Q: What chemical problem does this site on antibiotic biosynthesis monooxygenase, from Actinomycetes, pose for a minibinder?

A: Its helices, strands and loops mix greasy side chains with charged ones. A binder has to cover nonpolar surface without stranding polar groups away from water. All structures and binding effects here are computed, not measured, and may be mistaken.

Q: The target's sequence is: MSDTLSAVPEPDEAKDRRQAASPKEYPGPIVFTVRLRARPDKIEAAERALEKIAGPIRANPDCLEFRVFQDRENPHLFTLLEHWVSVQAVTTHGQRDYMAEYMATKHLIFEDMSGEPVQEIHPLNAAPRAERQPGHGQRR

The starting binder is: MFFNFSEEEMREAIKELKEIYKKNPTFSPKTKEEIEDAFDEYDELFDNGQYEEAFMVFLRLLFIFYS

Co-folded model of the target and the binder:
């Protein structure tokens, strides 16, 4: 029996191995994008707020990349690209003192916020895979 | 099957975000609607046993709360 509409069949050995091996591990590093829309009269406040947190975020050793972009045509729109060593690193960073003012006030600056986990396809600076060992556990 | 969370751990994680949400009344109406819709989406997916999809909704919530 296998129902492909739902989860892997449960009574097999895979269930037992998974429960025993890894109770709280997340997949390794996580990359996500954040989209922000500043309120009509808050463009400059948004620019200042994001500039203020960018340095401390980048100085966090668990932050692998933090980039801020403002749309060329609509300056209310901002996009962040964030790369962290783990999901736990993201939660810990959000609770740090350098984020306190931002977390308390961002709703007064931005009217829309969303975030999506993403996956990088063929990192631009990576060597060709044909000359490297395939990835450990996955070849693509 | 790429994640290692037990059913109980997933219940606790979403519960913690809901408690944070209740304590922070200052979200904009639009952001509140998005958060509440995502909580409902998570609960539906989780109750249907769609744990990987529920976890992806949890990550979206996490990014709203912490970025």
């Amino acid at each position: 029996m296998s129902d492909t509409l739902s989860a892997v069949p449960e009574p097999d050995e895979a269930k037992d191995r998974r429960q025993a091996a890894s109770p709280k591990e997340y997949p390794g590093p996580i990359v996500f994008t954040v989209r922000l829309r500043a309120r009509p009269d808050k463009i400059e406040a948004a620019e200042r707020a994001l500039e203020k947190i960018a340095g401390p975020i980048r100085a966090n050793p668990d932050c692998l990349e933090f980039r801020v972009f403002q749309d060329r045509e609509n300056p209310h729109l901002f996009t962040l690209l964030e790369h962290w060593v783990s999901v736990q690193a993201v939660t810990t960073h959000g609770q740090r003192d350098y984020m306190a003012e931002y977390m308390a006030t961002k709703h007064l600056i931005f009217e829309d916020m969303s975030g999506e986990p993403v996956q990088e396809i063929h990192p631009l600076n990576a060597a060709p895979r044909a000359e490297r060992q395939p990835g450990h556990g996955q070849r693509r | 099957m790429f994640f290692n969370f037990s059913e109980e751990e997933m219940r606790e994680a979403i519960k913690e975000l809901k408690e944070i949400y209740k304590k922070n009344p200052t979200f904009s109406p639009k952001t509140k609607e998005e958060i509440e819709d995502a909580f409902d989406e998570y609960d539906e997916l989780f109750d249907n046993g769609q744990y990987e999809e529920a976890f992806m909704v949890f990550l979206r919530l996490l990014f709203i709360f912490y970025s």

Each trial alters the working design, the best so far. What does F27Y do, in a binder loop?

A: It is predicted to be tolerated, ranking about level with the start, which remains the working design. The start has no reliable placement on the target, and Tyr27 finds no consistent partner.

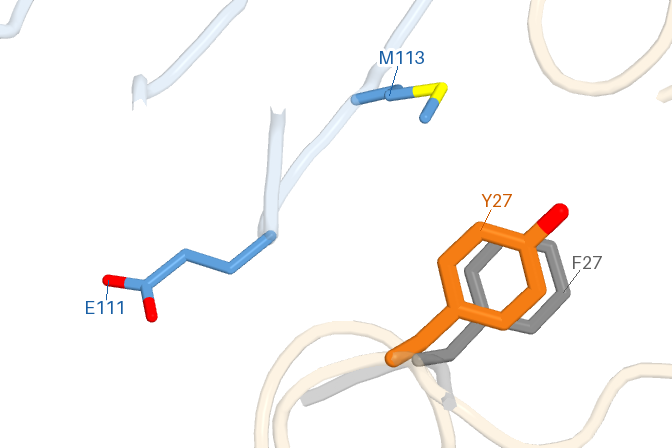
F27Y near target Glu111 and Met113, with the old binder overlaid on the new pose, the old side chain gray, the new one orange and target residues blue. Here and below, any dashes link polar atoms that lie close in one sampled model; some don't hold up in repeat predictions, and the text doesn't count them.

Q: What about I20Y, in the first helix?

A: The substitution is predicted to be harmless, with no real gain, and is not kept. Tyr20 lies against target Met103 and hydrogen-bonds to its backbone, but that alone does not lift the design.

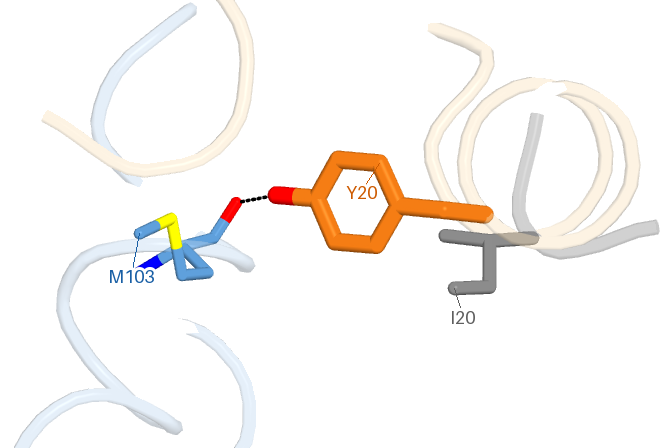
I20Y beside target Met103.

Q: And F5L, in the opening loop, with A13T in the first helix?

A: Predicted affinity is higher, and both enter the working design. Leu5 only grazes target Val87, while Thr13 brushes target Thr91 and Gln95. Such faint contacts explain little, and neither substitution can be credited alone.

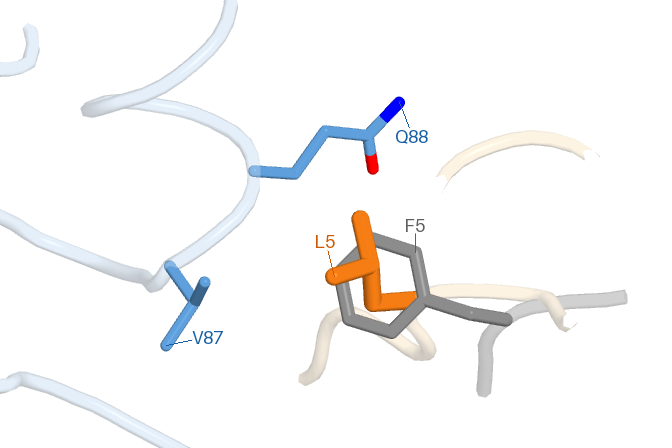
F5L near target Val87 and Gln88, with the old binder overlaid on the new pose.

Q: What if I20Y returns, with E41K in the second helix?

A: The pair is favored by the calculation and carried forward. Where Ile20 hardly reached target Met103, Tyr20 rests on it and hydrogen-bonds to its backbone. Position 41 has no lasting target contact either way, and binder Phe55 leaves target Pro23. Tyrosine's reach may help now that the binder has a pose, but Lys41 could contribute indirectly.

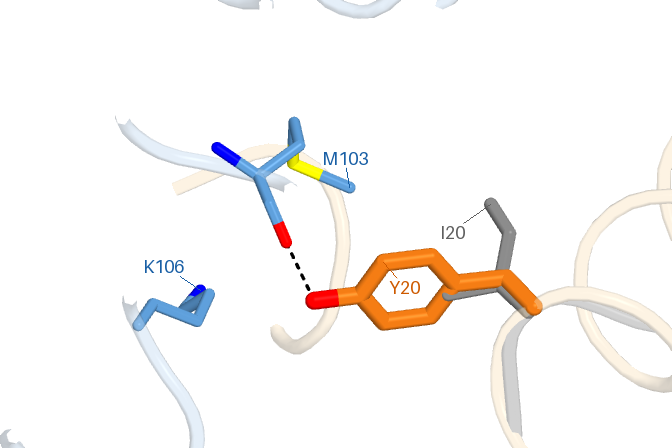
I20Y near target Met103 and Lys106, with the old binder overlaid on the new pose.

Q: How does S67G fare, at the binder's C-terminus?

A: It is predicted to be advantageous and is kept. Ser67 touched target Val34 and hydrogen-bonded to target Glu82 and Tyr102. Gly67 gives up those bonds and sits loosely among these residues and target Phe32, Leu80 and Lys106. Elsewhere, binder Glu9 gains a bond to target Gln88, and binder Leu59 leaves target Ile30. Perhaps this recess accommodates the chain end better without a side chain.

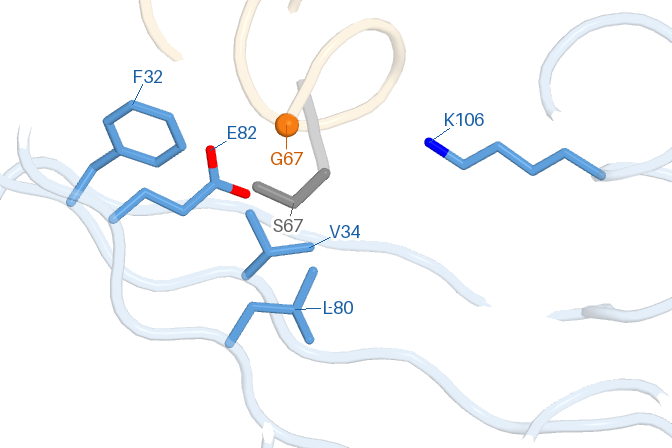
S67G among target Phe32, Val34, Leu80, Glu82 and Lys106.

Q: What comes of T26N, in the loop after the first helix, with Y66S in the third helix?

A: Predicted affinity is much lower, so both are dropped. Asn26 keeps a backbone bond to target Arg39 but loses threonine's side-chain bonds to target Arg39 and His107. Ser66 still bonds through its backbone to target His93, but abandons the surface tyrosine covered on target Thr91, Gly94, Gln95 and Met103. The pose shifts. Losing the ring is a plausible cause, though it is not isolated.

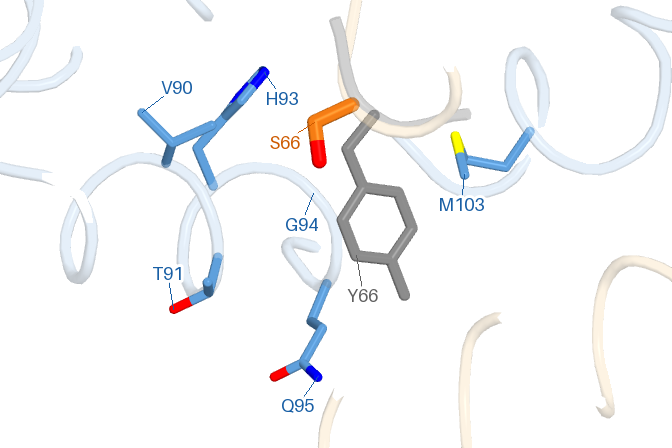
Y66S beside target Val90, Thr91, His93, Gly94, Gln95 and Met103.

Q: And L62M, also in the third helix?

A: The calculation disfavors it, and leucine stays. Met62 retains leucine's contacts with target Val90 and Thr91 and adds target Val87. However, binder Glu9 loses target Gln88, and binder Tyr66 loses target Gln95. Compact, branched leucine may fit this patch better than a longer, flexible chain.

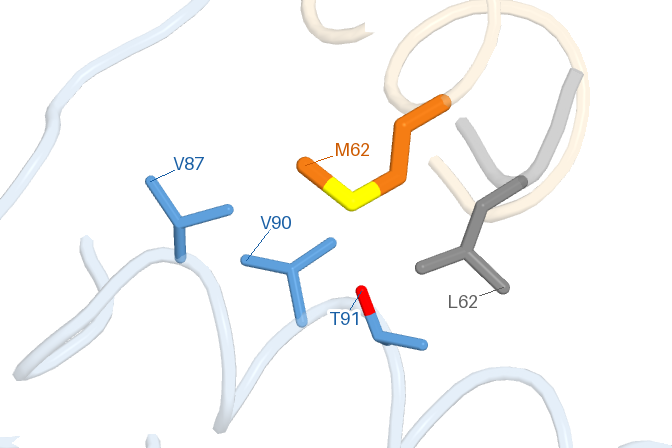
L62M against target Val87, Val90 and Thr91.

Q: What does F63K do next door?

A: It is predicted to be severely damaging and is discarded. Phe63 lies across target Ile30, Phe32, Gly115, Glu116 and Pro117. Lys63 loses Ile30 and hydrogen-bonds to the backbone of Gly115 and Glu116, while the pose moves. Those bonds probably cannot repay replacing a flat ring with a charge on a largely nonpolar strand surface.

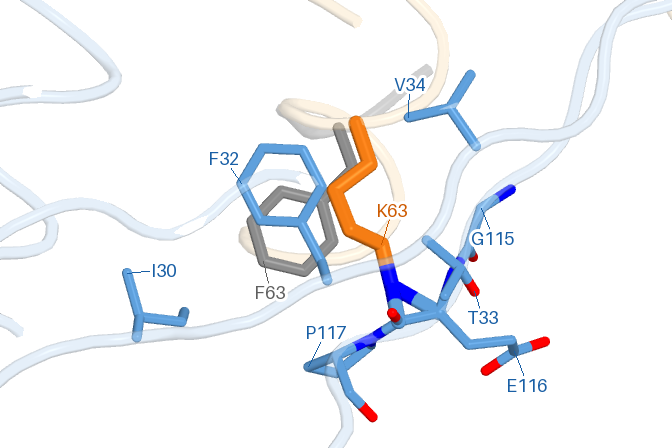
F63K near target Ile30, Phe32, Gly115, Glu116 and Pro117.

Q: How about F2L, in the opening loop, with F58L in the third helix?

A: Together they are predicted to be harmful, and both phenylalanines remain. Phe2 skimmed target Pro23 and Phe58 leaned on target Thr91, but neither leucine holds a target contact. Binder Leu62 also loses target Val90, although binder Leu59 regains target Ile30. The smaller side chains may lack the necessary reach.

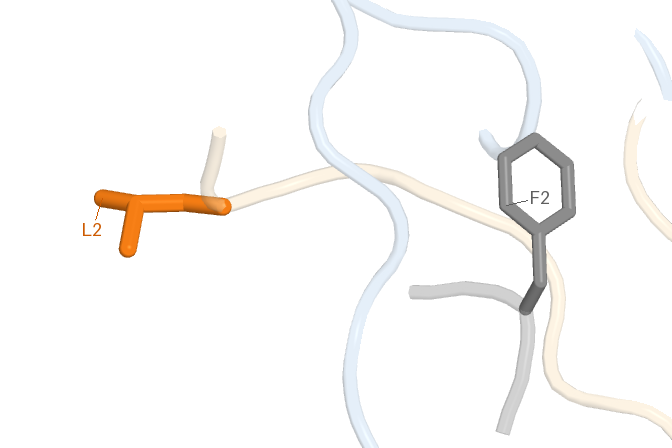
F2L, with the old binder overlaid on the new pose and no target residue close enough to draw.

Q: And E16Y, in the first helix, with G67F?

A: Predicted affinity is lower, so neither is adopted. Tyr16 trades glutamate's hydrogen bond to target Gln95 for simple contact. Phe67 presses against target Val34 and Glu82 and bonds through its backbone to target Tyr102. The pose shifts, and binder Asn24 and Ser28 lose bonds to target His107 and Glu111, respectively. Crowding at the terminus would fit the serine result, but Tyr16 may also matter.

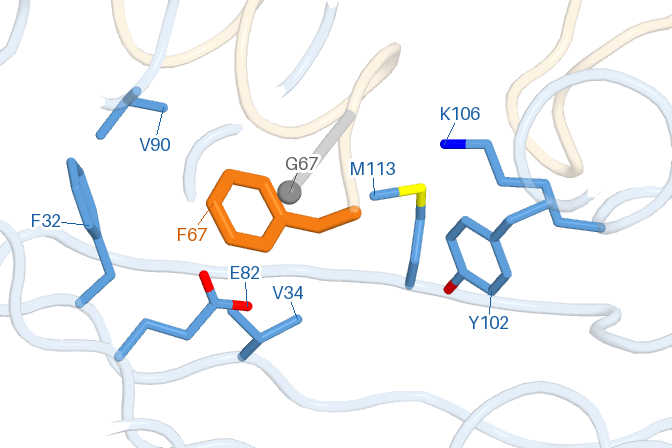
G67F near target Phe32, Val34, Glu82, Tyr102 and Lys106.

Q: What happens with Y20R, R60E, F63A and Y66L together?

A: The set is strongly disfavored by the calculation and left behind. Arg20 still meets target Met103 but lacks tyrosine's hydrogen bond. Glu60, like arginine, is peripheral. Ala63 keeps only target Phe32 and Gly115. Leu66 touches target Val90, Gly94 and Met103 but loses target Thr91, Gln95 and the bond to His93. Removing so much aromatic surface is probably costly, though no single substitution can be blamed.

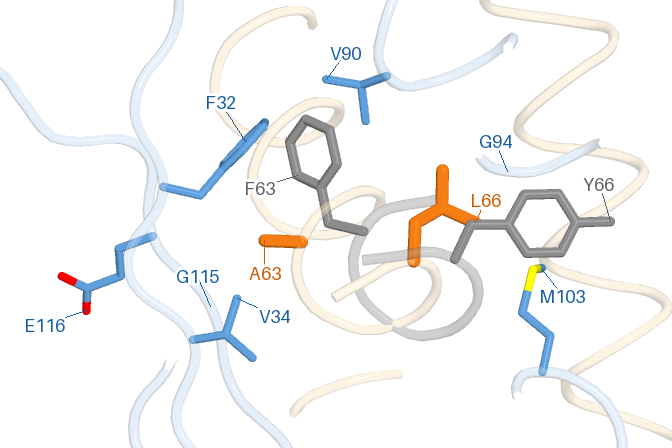
Y66L and F63A near target Phe32, Val90, Gly94, Met103 and Gly115.

Q: What about E52V with L62Q, both in the third helix?

A: Predicted affinity falls sharply, and the working design is unchanged. Val52 reaches target Pro23, where glutamate had no stable contact. Gln62 touches and hydrogen-bonds to target Thr91 but loses target Val90. Given the methionine result, this patch seems to prefer leucine's shape and greasiness, although Val52's share is unknown.

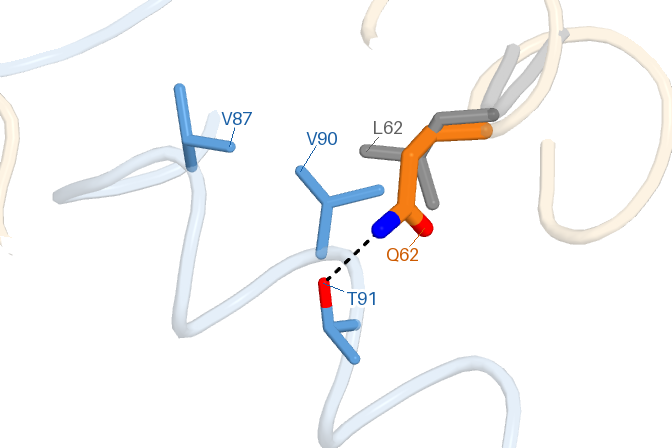
L62Q beside target Val87, Val90 and Thr91.

Q: And R60T with F63W?

A: They are predicted to be damaging and are not retained. Thr60 loses arginine's faint target contacts. Trp63 keeps target Phe32 and Gly115, bonding to the latter's backbone, but exchanges target Ile30, Glu116 and Pro117 for Met113 and Ser114. The binder moves, and its Glu9, Tyr20 and Asn24 lose hydrogen bonds. Every replacement of Phe63 loses Ile30, suggesting that shape matters as well as aromaticity.

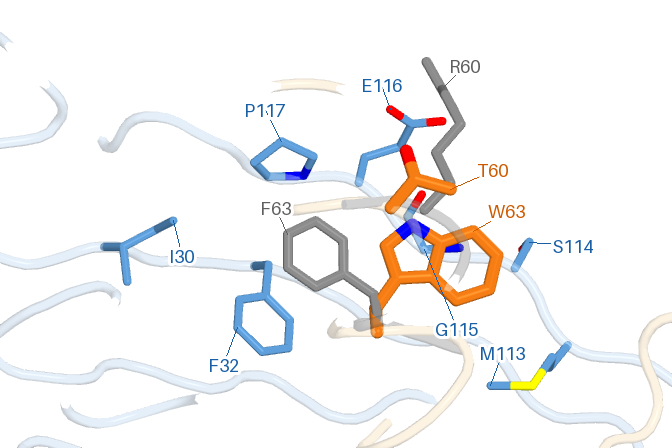
F63W and R60T near target Ile30, Phe32, Met113, Gly115 and Pro117.

Q: What does T26G do together with R60P?

A: The combination is predicted to be helpful and becomes the working design. Gly26, like asparagine earlier, keeps only the backbone bond to target Arg39, so threonine's side-chain bonds appear dispensable. Pro60 just brushes target Gly115. The contacts do not explain the gain; altered backbone preferences at either position might.

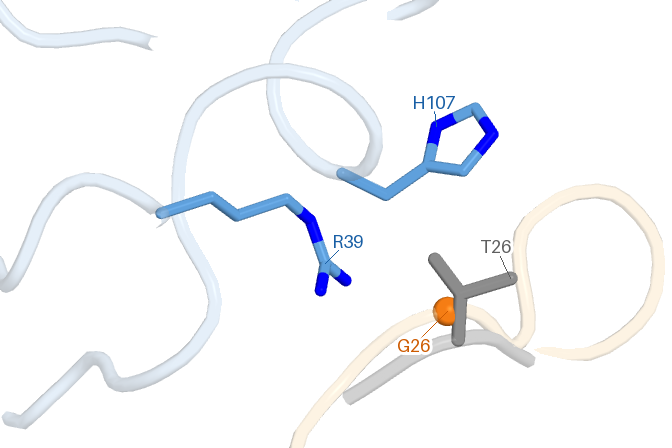
T26G near target Arg39 and His107.

Q: How does F27Y fare in this background?

A: Predicted affinity is higher, and the substitution stays. Tyr27 preserves phenylalanine's contacts with target His107 and Met113 and adds target Glu111, while binder Phe65 gains Met113. A hydroxyl-tipped ring may suit this partly polar edge. The same substitution made no difference in the first trial, so its value probably depends on the loop already being positioned.

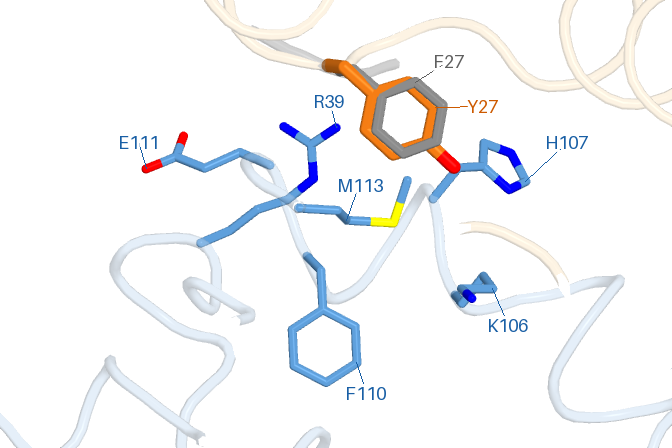
F27Y near target His107, Glu111 and Met113.

Q: And F3N, N4G and P25E, in loops, with Y42F in the second helix?

A: The calculation favors the group, and all are kept. Phe3 hardly met target Tyr26, whereas Asn3 hydrogen-bonds to the backbone of target Tyr26, Gly28, Val87 and Gln88 and nestles against target Ser86. Gly4 swaps asparagine's bonds to target Tyr26 and Pro27 for a backbone bond to Gln88. Position 25 still only skims target His107, and position 42 stays off the target.

Binder Gly26 and Ser28 gain bonds to the backbone of target His107 and Glu111, respectively, while binder Glu9 and Tyr20 lose their hydrogen bonds. Asn3's network is a plausible contributor, but the substitutions are not separated.

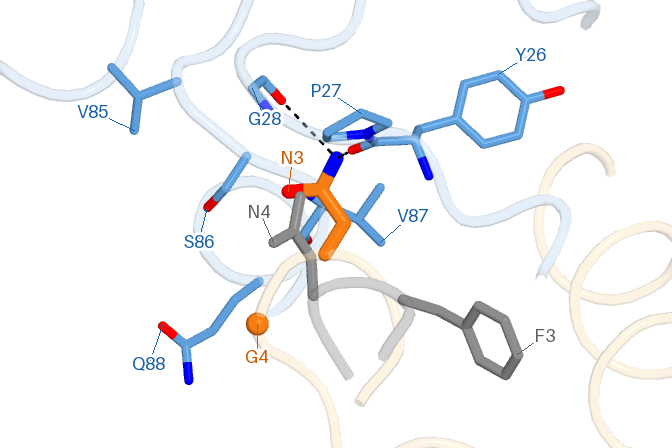
F3N and N4G near target Tyr26, Pro27, Gly28, Val87 and Gln88.

Q: Which design is best overall?

A: The one from that trial. It has a confidently modelled interface and ranks far above the start in predicted binding. Its sequence is: MFNGLSEEEMRETIKELKEYYKKNEGYSPKTKEEIEDAFDKFDELFDNGQYEEAFMVFLPLLFIFYG

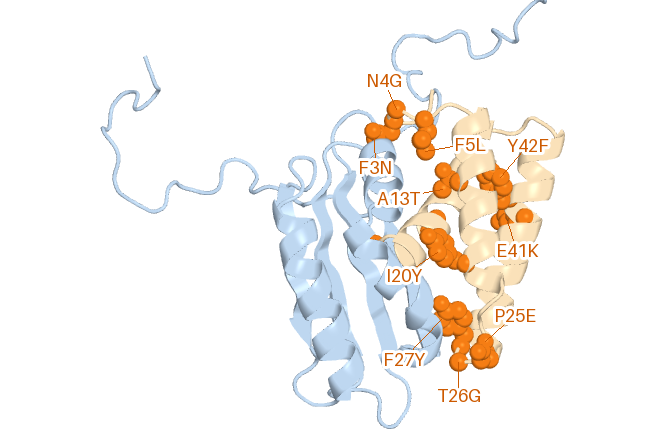
The final complex, with the target pale blue, the binder pale orange and side chains differing from the start as orange spheres.

Q: What does this target want from a binder?

A: The predictions favor a closely fitted nonpolar third helix: binder Leu62 on target Val90 and Thr91, Phe63 on target Ile30 and Phe32, and probably Tyr66 over target Gly94 and Met103. Binder Phe55, Met56 and Leu59 cover target Tyr26, though they are never varied. Glycine is preferred at the C-terminus, and tyrosine at position 27, against target His107, Glu111 and Met113.

Around that core, the favored design uses small or polar residues to meet target backbone: binder Asn3 and Gly4 around target Gln88, Gly26 at target His107, and Ser28 and Thr31 at target Glu111. Binder Glu16 bonds to target Gln95, and Tyr20 rests on target Met103. These roles are less certain individually.

The calculations discourage charge at binder position 63 and methionine at 62. From combined substitutions, they also argue against a polar residue at 62, resizing the ring at 63, removing it at 66 and adding bulk at 67. An extra hydrogen bond does not appear to compensate for a poorer fit in the core.